# Editing a nanobody against a MarR family transcriptional regulator

The target is a MarR family transcriptional regulator from Actinomycetes: MGIVTALVRSTFLVNAVYSESAREHGITMPQGQLLCVLMGRPYGMTELGAVLRLAKSSLTGLVDRTERNGLVRREPDPRDTRAVLVALTPEGKRLAGEFYAETCRRIEQLPAGLDAADRDRLADLLGRVVTDNEVPPVFLDR

The starting nanobody, numbered sequentially rather than by an antibody scheme: EVQLVESGGGVVQPGGSLRLSCVASRITLSGRFVAWYRQTPGNQRDWLATILNNDFTMYADSVKGRFTVSRDNAKNTVYLQMNSLRPEDTALYYCRDLTGNYWGQGTLVTVSS

A model of the two together, with the target as the first chain:
């Protein structure tokens, strides 16, 4: 299997885990991604659209649905009261933490057929690709 | 086998303080998501606080400002500092490793005059 096929199929693999974890937490995969981004801090709509790679109308609909579910809310930006930030509610914080931790657990199991050295090397190589392509911080890491 | 053991529960007067500990064995809590819950008889467990893998913390509104979650990696321990305790805080308190989905057995906190 060549590198192109491996990368493309890996996205399907990871997305399947995200989708199943999201469904079991009563949310959609896009809602799960939104919650995980917001765990770090509140975001303005423009920046959030860039991070999630969503068009304005799609992002507005996603935020509206997620706000109706009580998981996010729009707040005035304290640095600029004309600007709006999207932030997690207390229930959103609870759900985001539980969803993210479960999703991490499932993703960590995917390379279980690799020994520790191969897992570390794979993580290093994928990390270099992600960094070189300036992927936004869509999943918490330290 | 993995174990989480809560301790530090007890009887305290309203307005008092307690510090709960969650000590792990067979896993390292450093870099894990750890949460505190509480449960009263006949009710489901209520989420109270989470400490993320980067030590950022989140709280339920009912405890924000009164409870503080923290981590001591050298002792493989997560703490819940509870201040300004009220009778409605009386419950069985659980820690949970969200990353591995492991639960402790709970420690009882009773707030009464």
């Amino acid at each position: 299997m060549g590198i192109v096929t491996a990368l493309v199929r890996s996205t399907f693999l990871v997305n399947a885990v995200y989708s199943e974890s999201a469904r079991e937490h009563g949310i959609t995969m896009p809602q799960g991604q939104l919650l995980c981004v917001l765990m770090g801090r509140p975001y303005g709509m423009t920046e959030l659209g860039a991070v999630l790679r969503l068009a304005k109308s799609s992002l507005t609909g996603l935020v509206d649905r997620t706000e109706r579910n009580g998981l996010v809310r729009r707040e005035p930006d304290p640095r600029d009261t004309r600007a709006v930030l999207v932030a997690l509610t207390p229930e959103g914080k609870r759900l985001a933490g539980e969803f993210y931790a479960e999703t991490c657990r499932r993703i960590e199991q995917l390379p279980a057929g690799l020994d520790a050295a191969d897992r570390d090397r794979l993580a290093d190589l994928l990390g270099r690709v992600v960094t070189d392509n300036e992927v936004p911080p869509v999943f918490l890491d330290r | 086998e993995v174990q989480l053991v809560e301790s530090g529960g007890g009887v305290v007067q309203p307005g008092g303080s307690l510090r709960l500990s969650c000590v792990a064995s067979r896993i390292t809590l450093s870099g894990r998501f750890v949460a505190w819950y509480r449960q009263t008889p006949g009710n489901q467990r209520d989420w109270l606080a989470t400490i993320l893998n980067n030590d950022f913390t989140m709280y339920a509104d009912s405890v924000k400002g009164r409870f503080t979650v923290s981590r001591d990696n050298a002792k493989n321990t997560v703490y819940l500092q509870m201040n300004s305790l009220r009778p409605e805080d009386t419950a069985l308190y659980y820690c949970r490793d969200l990353t591995g989905n492991y639960w402790g057995q709970g420690t009882l906190v009773t707030v009464s005059s």

All structures and outcomes here are computed rather than measured, and real binding may differ.

## 1. Leucine in place of Met58

The predicted change in binding for this CDR2 edit is a decrease. Met58 rests against the target's Met39 and Lys93, whereas the variant has no reliable placement. Perhaps branched leucine cannot follow the path of the longer, more flexible methionine.

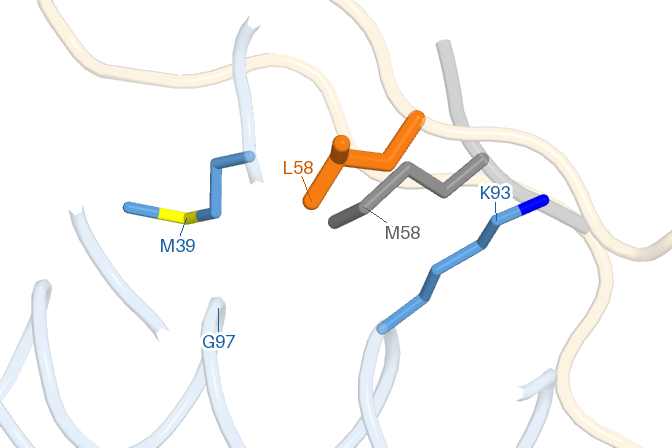
Leucine (orange) in place of Met58 (gray), with target Met39, Lys93 and Gly97 in blue. These views use one predicted model apiece and draw its polar contacts as dashes; some don't hold up in repeat predictions, and the text doesn't count them.

## 2. Methionine in place of Thr99

Introducing this CDR3 edit is expected to raise binding. Threonine only grazes target Ala101 and Arg105, while methionine packs against both and adds Cys104. Its longer nonpolar chain seems to close a gap to the helix. This variant becomes the incumbent.

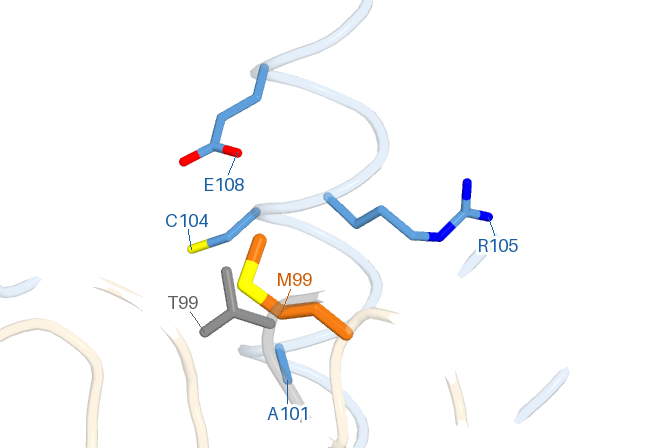
Methionine in place of Thr99, with target Ala101, Cys104, Arg105 and Glu108.

## 3. Arginine in place of Ser30

This CDR1 variant is predicted to bind more tightly than the incumbent. Neither side chain keeps a consistent contact with the target, so the contacts do not explain the gain. Arg30 is carried forward alongside Met99.

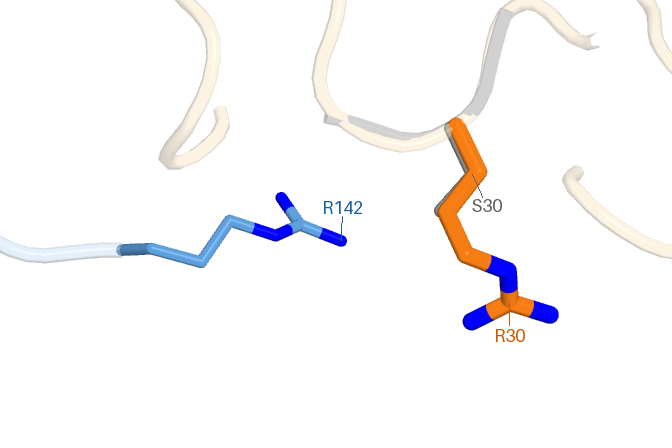
Arginine in place of Ser30, with target Arg142.

## 4. Asparagine in place of Arg96

There is reason to expect that this edit makes binding much weaker. Arg96, in CDR3, forms a salt bridge with target Glu98. Asparagine has neither the charge nor the reach, which may be why the variant finds no convincing pose.

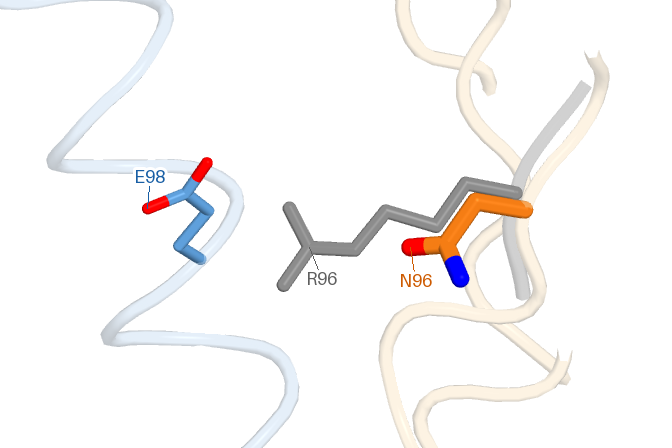
Asparagine in place of Arg96, with target Glu98.

## 5. Asparagine in place of Phe56

With this CDR2 edit in place, the modelled target is engaged far worse than by the incumbent. The phenyl ring lies against target Met39 and Gly40, but asparagine merely brushes target Leu140. Losing that broad nonpolar contact is the likely cost.

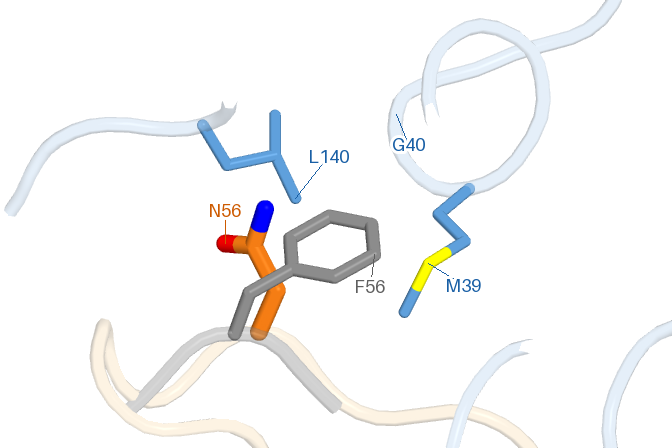
Asparagine in place of Phe56, with target Met39, Gly40 and Leu140.

## 6. Isoleucine in place of Leu98

With this CDR3 edit, computed binding comes out far weaker than for the incumbent. The nanobody's Leu98 nestles against the target's Glu98 and Ala101, and the variant cannot be placed with confidence. Since the two side chains are isomers, shape probably matters more here than hydrophobicity alone.

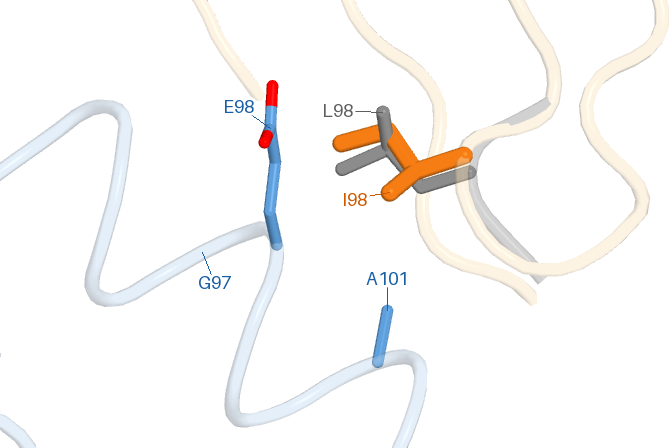
Isoleucine in place of Leu98, overlaid on the incumbent's pose, with target Gly97, Glu98 and Ala101.

## 7. Serine in place of Phe33

For this CDR1 edit, the prediction is a large decrease in binding. In the incumbent, Phe33 covers target Tyr100, Ala101 and Cys104, while serine scarcely reaches Ala101. A small polar group presumably leaves this largely nonpolar patch unfilled.

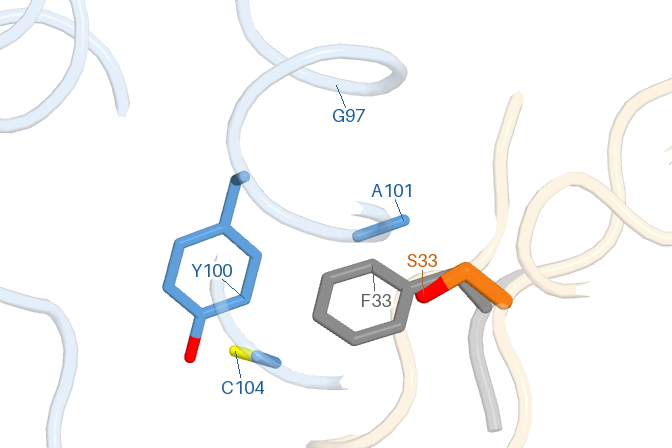
Serine in place of Phe33, with target Gly97, Tyr100, Ala101 and Cys104.

## 8. Aspartate in place of Arg30

Introducing this charge reversal is predicted to leave binding about the same. Aspartate gains a salt bridge to target Arg142, where arginine had no lasting partner. The cost of desolvating the charges may cancel the benefit. The incumbent keeps Arg30.

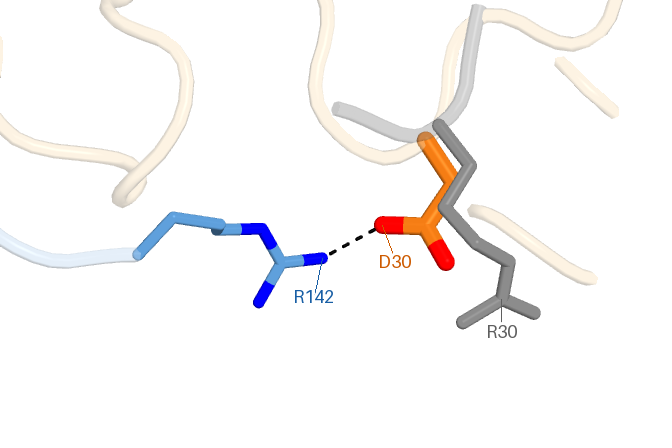
Aspartate in place of Arg30, with target Arg142.

## 9. Leucine in place of Gly31

Taken alone, this CDR1 edit is expected to leave the nanobody binding far less tightly than the incumbent. Gly31 just skims target Arg142, and the variant has no dependable pose. The loop may lack room for a side chain, or need backbone angles that favor glycine.

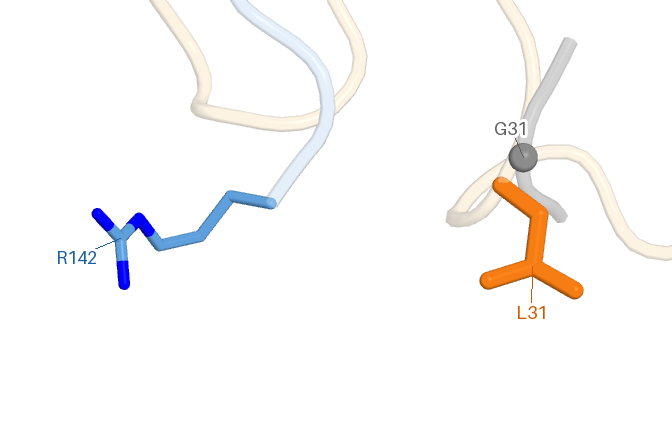
Leucine in place of Gly31, with target Arg142.

## 10. Phenylalanine in place of Leu98

We can expect this edit to make binding much weaker. Leucine's fit against target Glu98 and Ala101 again gives way to an uncertain placement. A larger ring serves no better than isoleucine's shifted branch, suggesting a space closely matched to leucine.

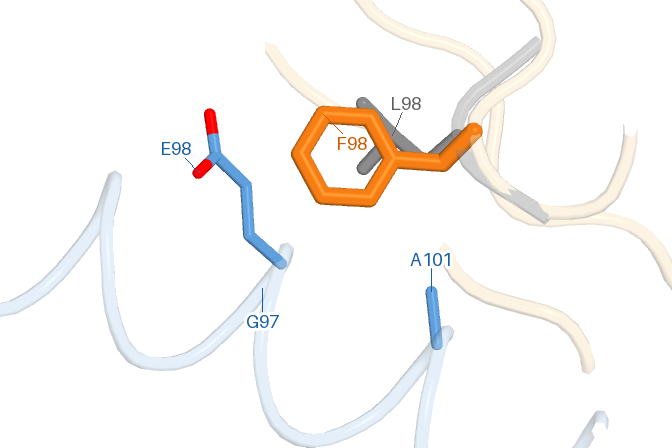
Phenylalanine in place of Leu98, overlaid on the incumbent's pose, with target Gly97, Glu98 and Ala101.

## 11. Histidine in place of Arg96

With histidine here, predicted engagement of the target is far worse than the incumbent's. Where arginine paired with target Glu98, no well-defined complex now emerges. Histidine is shorter and mostly uncharged at neutral pH, so it probably shares asparagine's shortcomings.

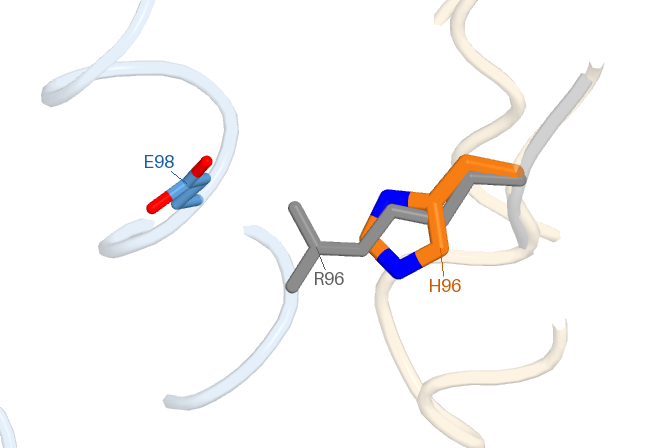
Histidine in place of Arg96, overlaid on the incumbent's pose, with target Glu98.

## 12. Leucine in place of Phe33

With this edit, modelled binding comes out weaker than for the incumbent. Leucine keeps target Tyr100 and Ala101 and trades Cys104 for Gly97. The nanobody's Asn53 gains packing and a hydrogen bond with target Tyr100, and its Asn54 meets target Leu140.

Meanwhile, the nanobody's Phe56, Leu98 and Met99 lose their packing against target Met39, Glu98 and Arg105, respectively. The interface appears to shift, giving up more than it gains.

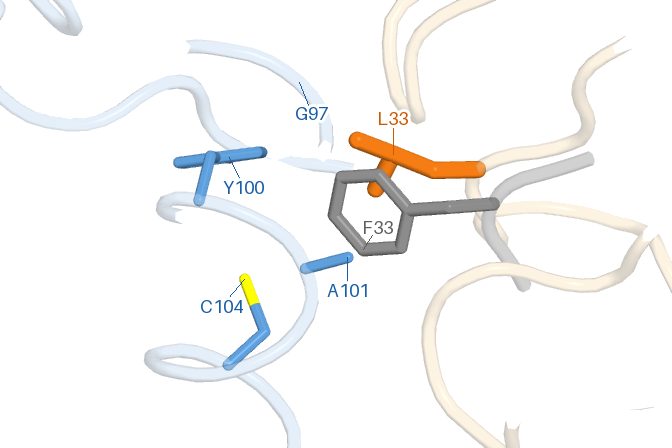
Leucine in place of Phe33, with target Gly97, Tyr100, Ala101 and Cys104.

## 13. Alanine in place of Arg96

The computed effect of this edit is a steep drop in binding. A methyl group cannot replace the salt bridge to target Glu98, and the pose is again unresolved. Together with asparagine and histidine, this points to a need for a long, positive side chain.

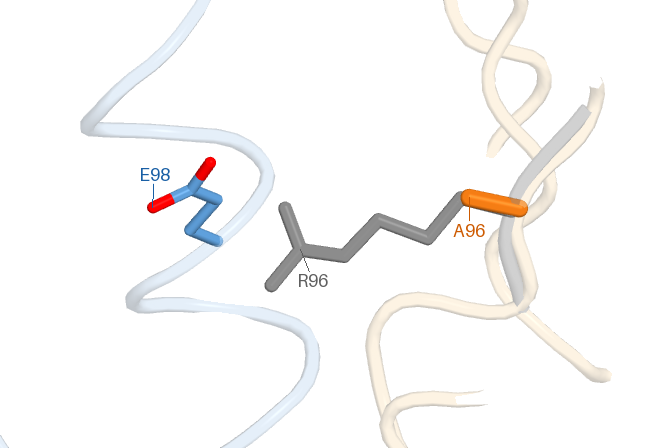
Alanine in place of Arg96, overlaid on the incumbent's pose, with target Glu98.

## 14. Serine in place of Met99

Introducing serine here is expected to lower binding sharply. Methionine lies along target Ala101, Cys104 and Arg105, whereas serine, like the original threonine, hardly meets Ala101 and Arg105. The nanobody's Phe33, Phe56 and Leu98 also lose their packing against target Cys104, Met39 and Ala101, respectively. Met99 may therefore help seat the wider interface.

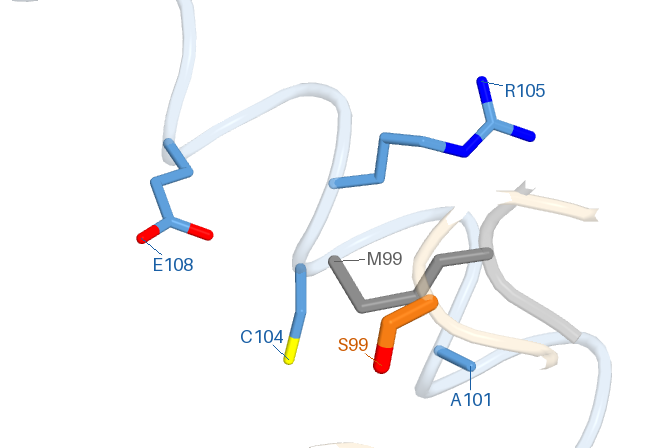
Serine in place of Met99, with target Ala101, Cys104, Arg105 and Glu108.

## 15. Glutamate in place of Gly31

As modelled, this variant binds far less tightly than the incumbent. Like glycine, glutamate makes only glancing contact with target Arg142, and no salt bridge forms. The contacts leave the loss unexplained, though the similar result with leucine suggests that the loop depends on glycine's size or flexibility.

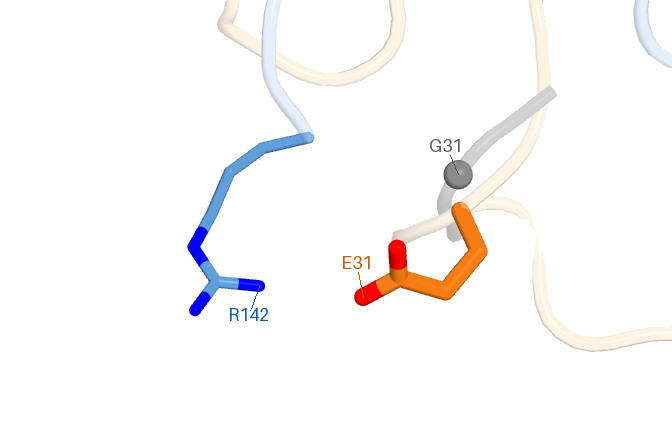
Glutamate in place of Gly31, with target Arg142.

## 16. Valine in place of Phe33

There is reason to expect that this edit makes binding stronger. Valine gives up target Cys104 but holds Tyr100 and Ala101, while the nanobody's Asn53 gains packing and a hydrogen bond with Tyr100.

Leucine brings the same Asn53 contacts, so they cannot be the whole story. Valine may be compact enough to admit Asn53 without leucine's losses elsewhere, yet nonpolar enough to pack where serine cannot. The edit is kept.

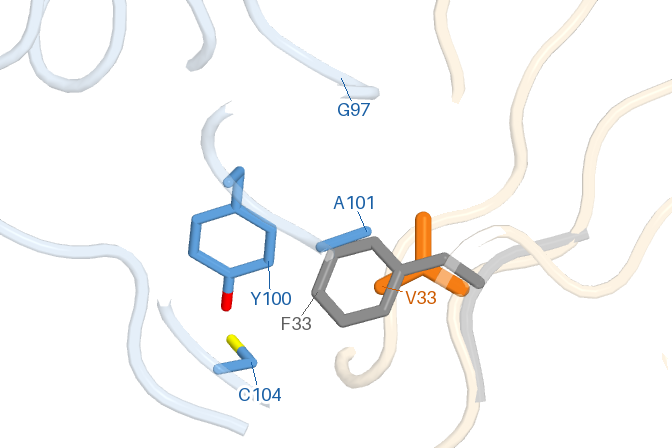
Valine in place of Phe33, with target Gly97, Tyr100, Ala101 and Cys104.

## The resulting design

The best design carries arginine in place of Ser30, valine in place of Phe33 and methionine in place of Thr99. It is predicted to bind far better than the starting nanobody, through a confidently modelled interface.

Its sequence is: EVQLVESGGGVVQPGGSLRLSCVASRITLRGRVVAWYRQTPGNQRDWLATILNNDFTMYADSVKGRFTVSRDNAKNTVYLQMNSLRPEDTALYYCRDLMGNYWGQGTLVTVSS

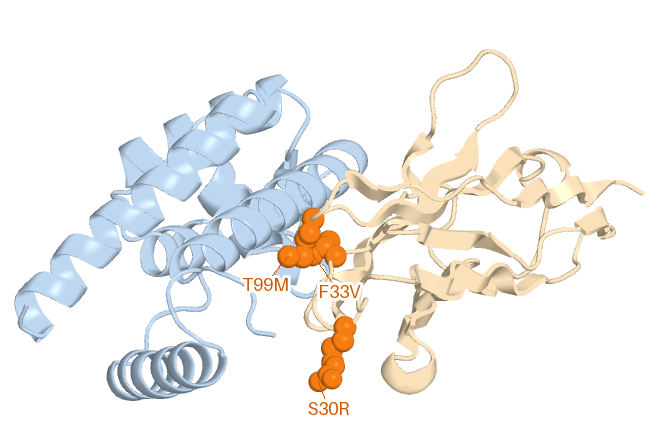
The final complex, with the target pale blue, the nanobody pale orange and its edited side chains Arg30, Val33 and Met99 as orange spheres.

## What this target wants from a binder

The predictions favor close nonpolar packing along the target helix that bears Glu98, Tyr100, Ala101 and Cys104, anchored by a salt bridge. In the nanobody's CDR3, Arg96 supplies the positive charge, Leu98 a particular branched shape, and Met99 a long, flexible reach. In CDR1, position 33 does best with compact, nonpolar valine, accompanied by a hydrogen bond from CDR2's Asn53 to target Tyr100.

Elsewhere in CDR2, the predictions favor keeping aromatic Phe56, which ends up against target Gly40, and flexible Met58 against target Met39 and Lys93. The nanobody's Trp47, Leu52, Asn54 and Asp61 also make contact, but no variant tests them. At its position 30, arginine and aspartate do about equally well, so an added salt bridge need not improve predicted binding.

The nanobody edits to avoid, on these predictions, are those that remove the charge at 96, reshape Leu98, give Gly31 a side chain, put leucine at 33 or 58, or place small polar residues at 33, 56 or 99.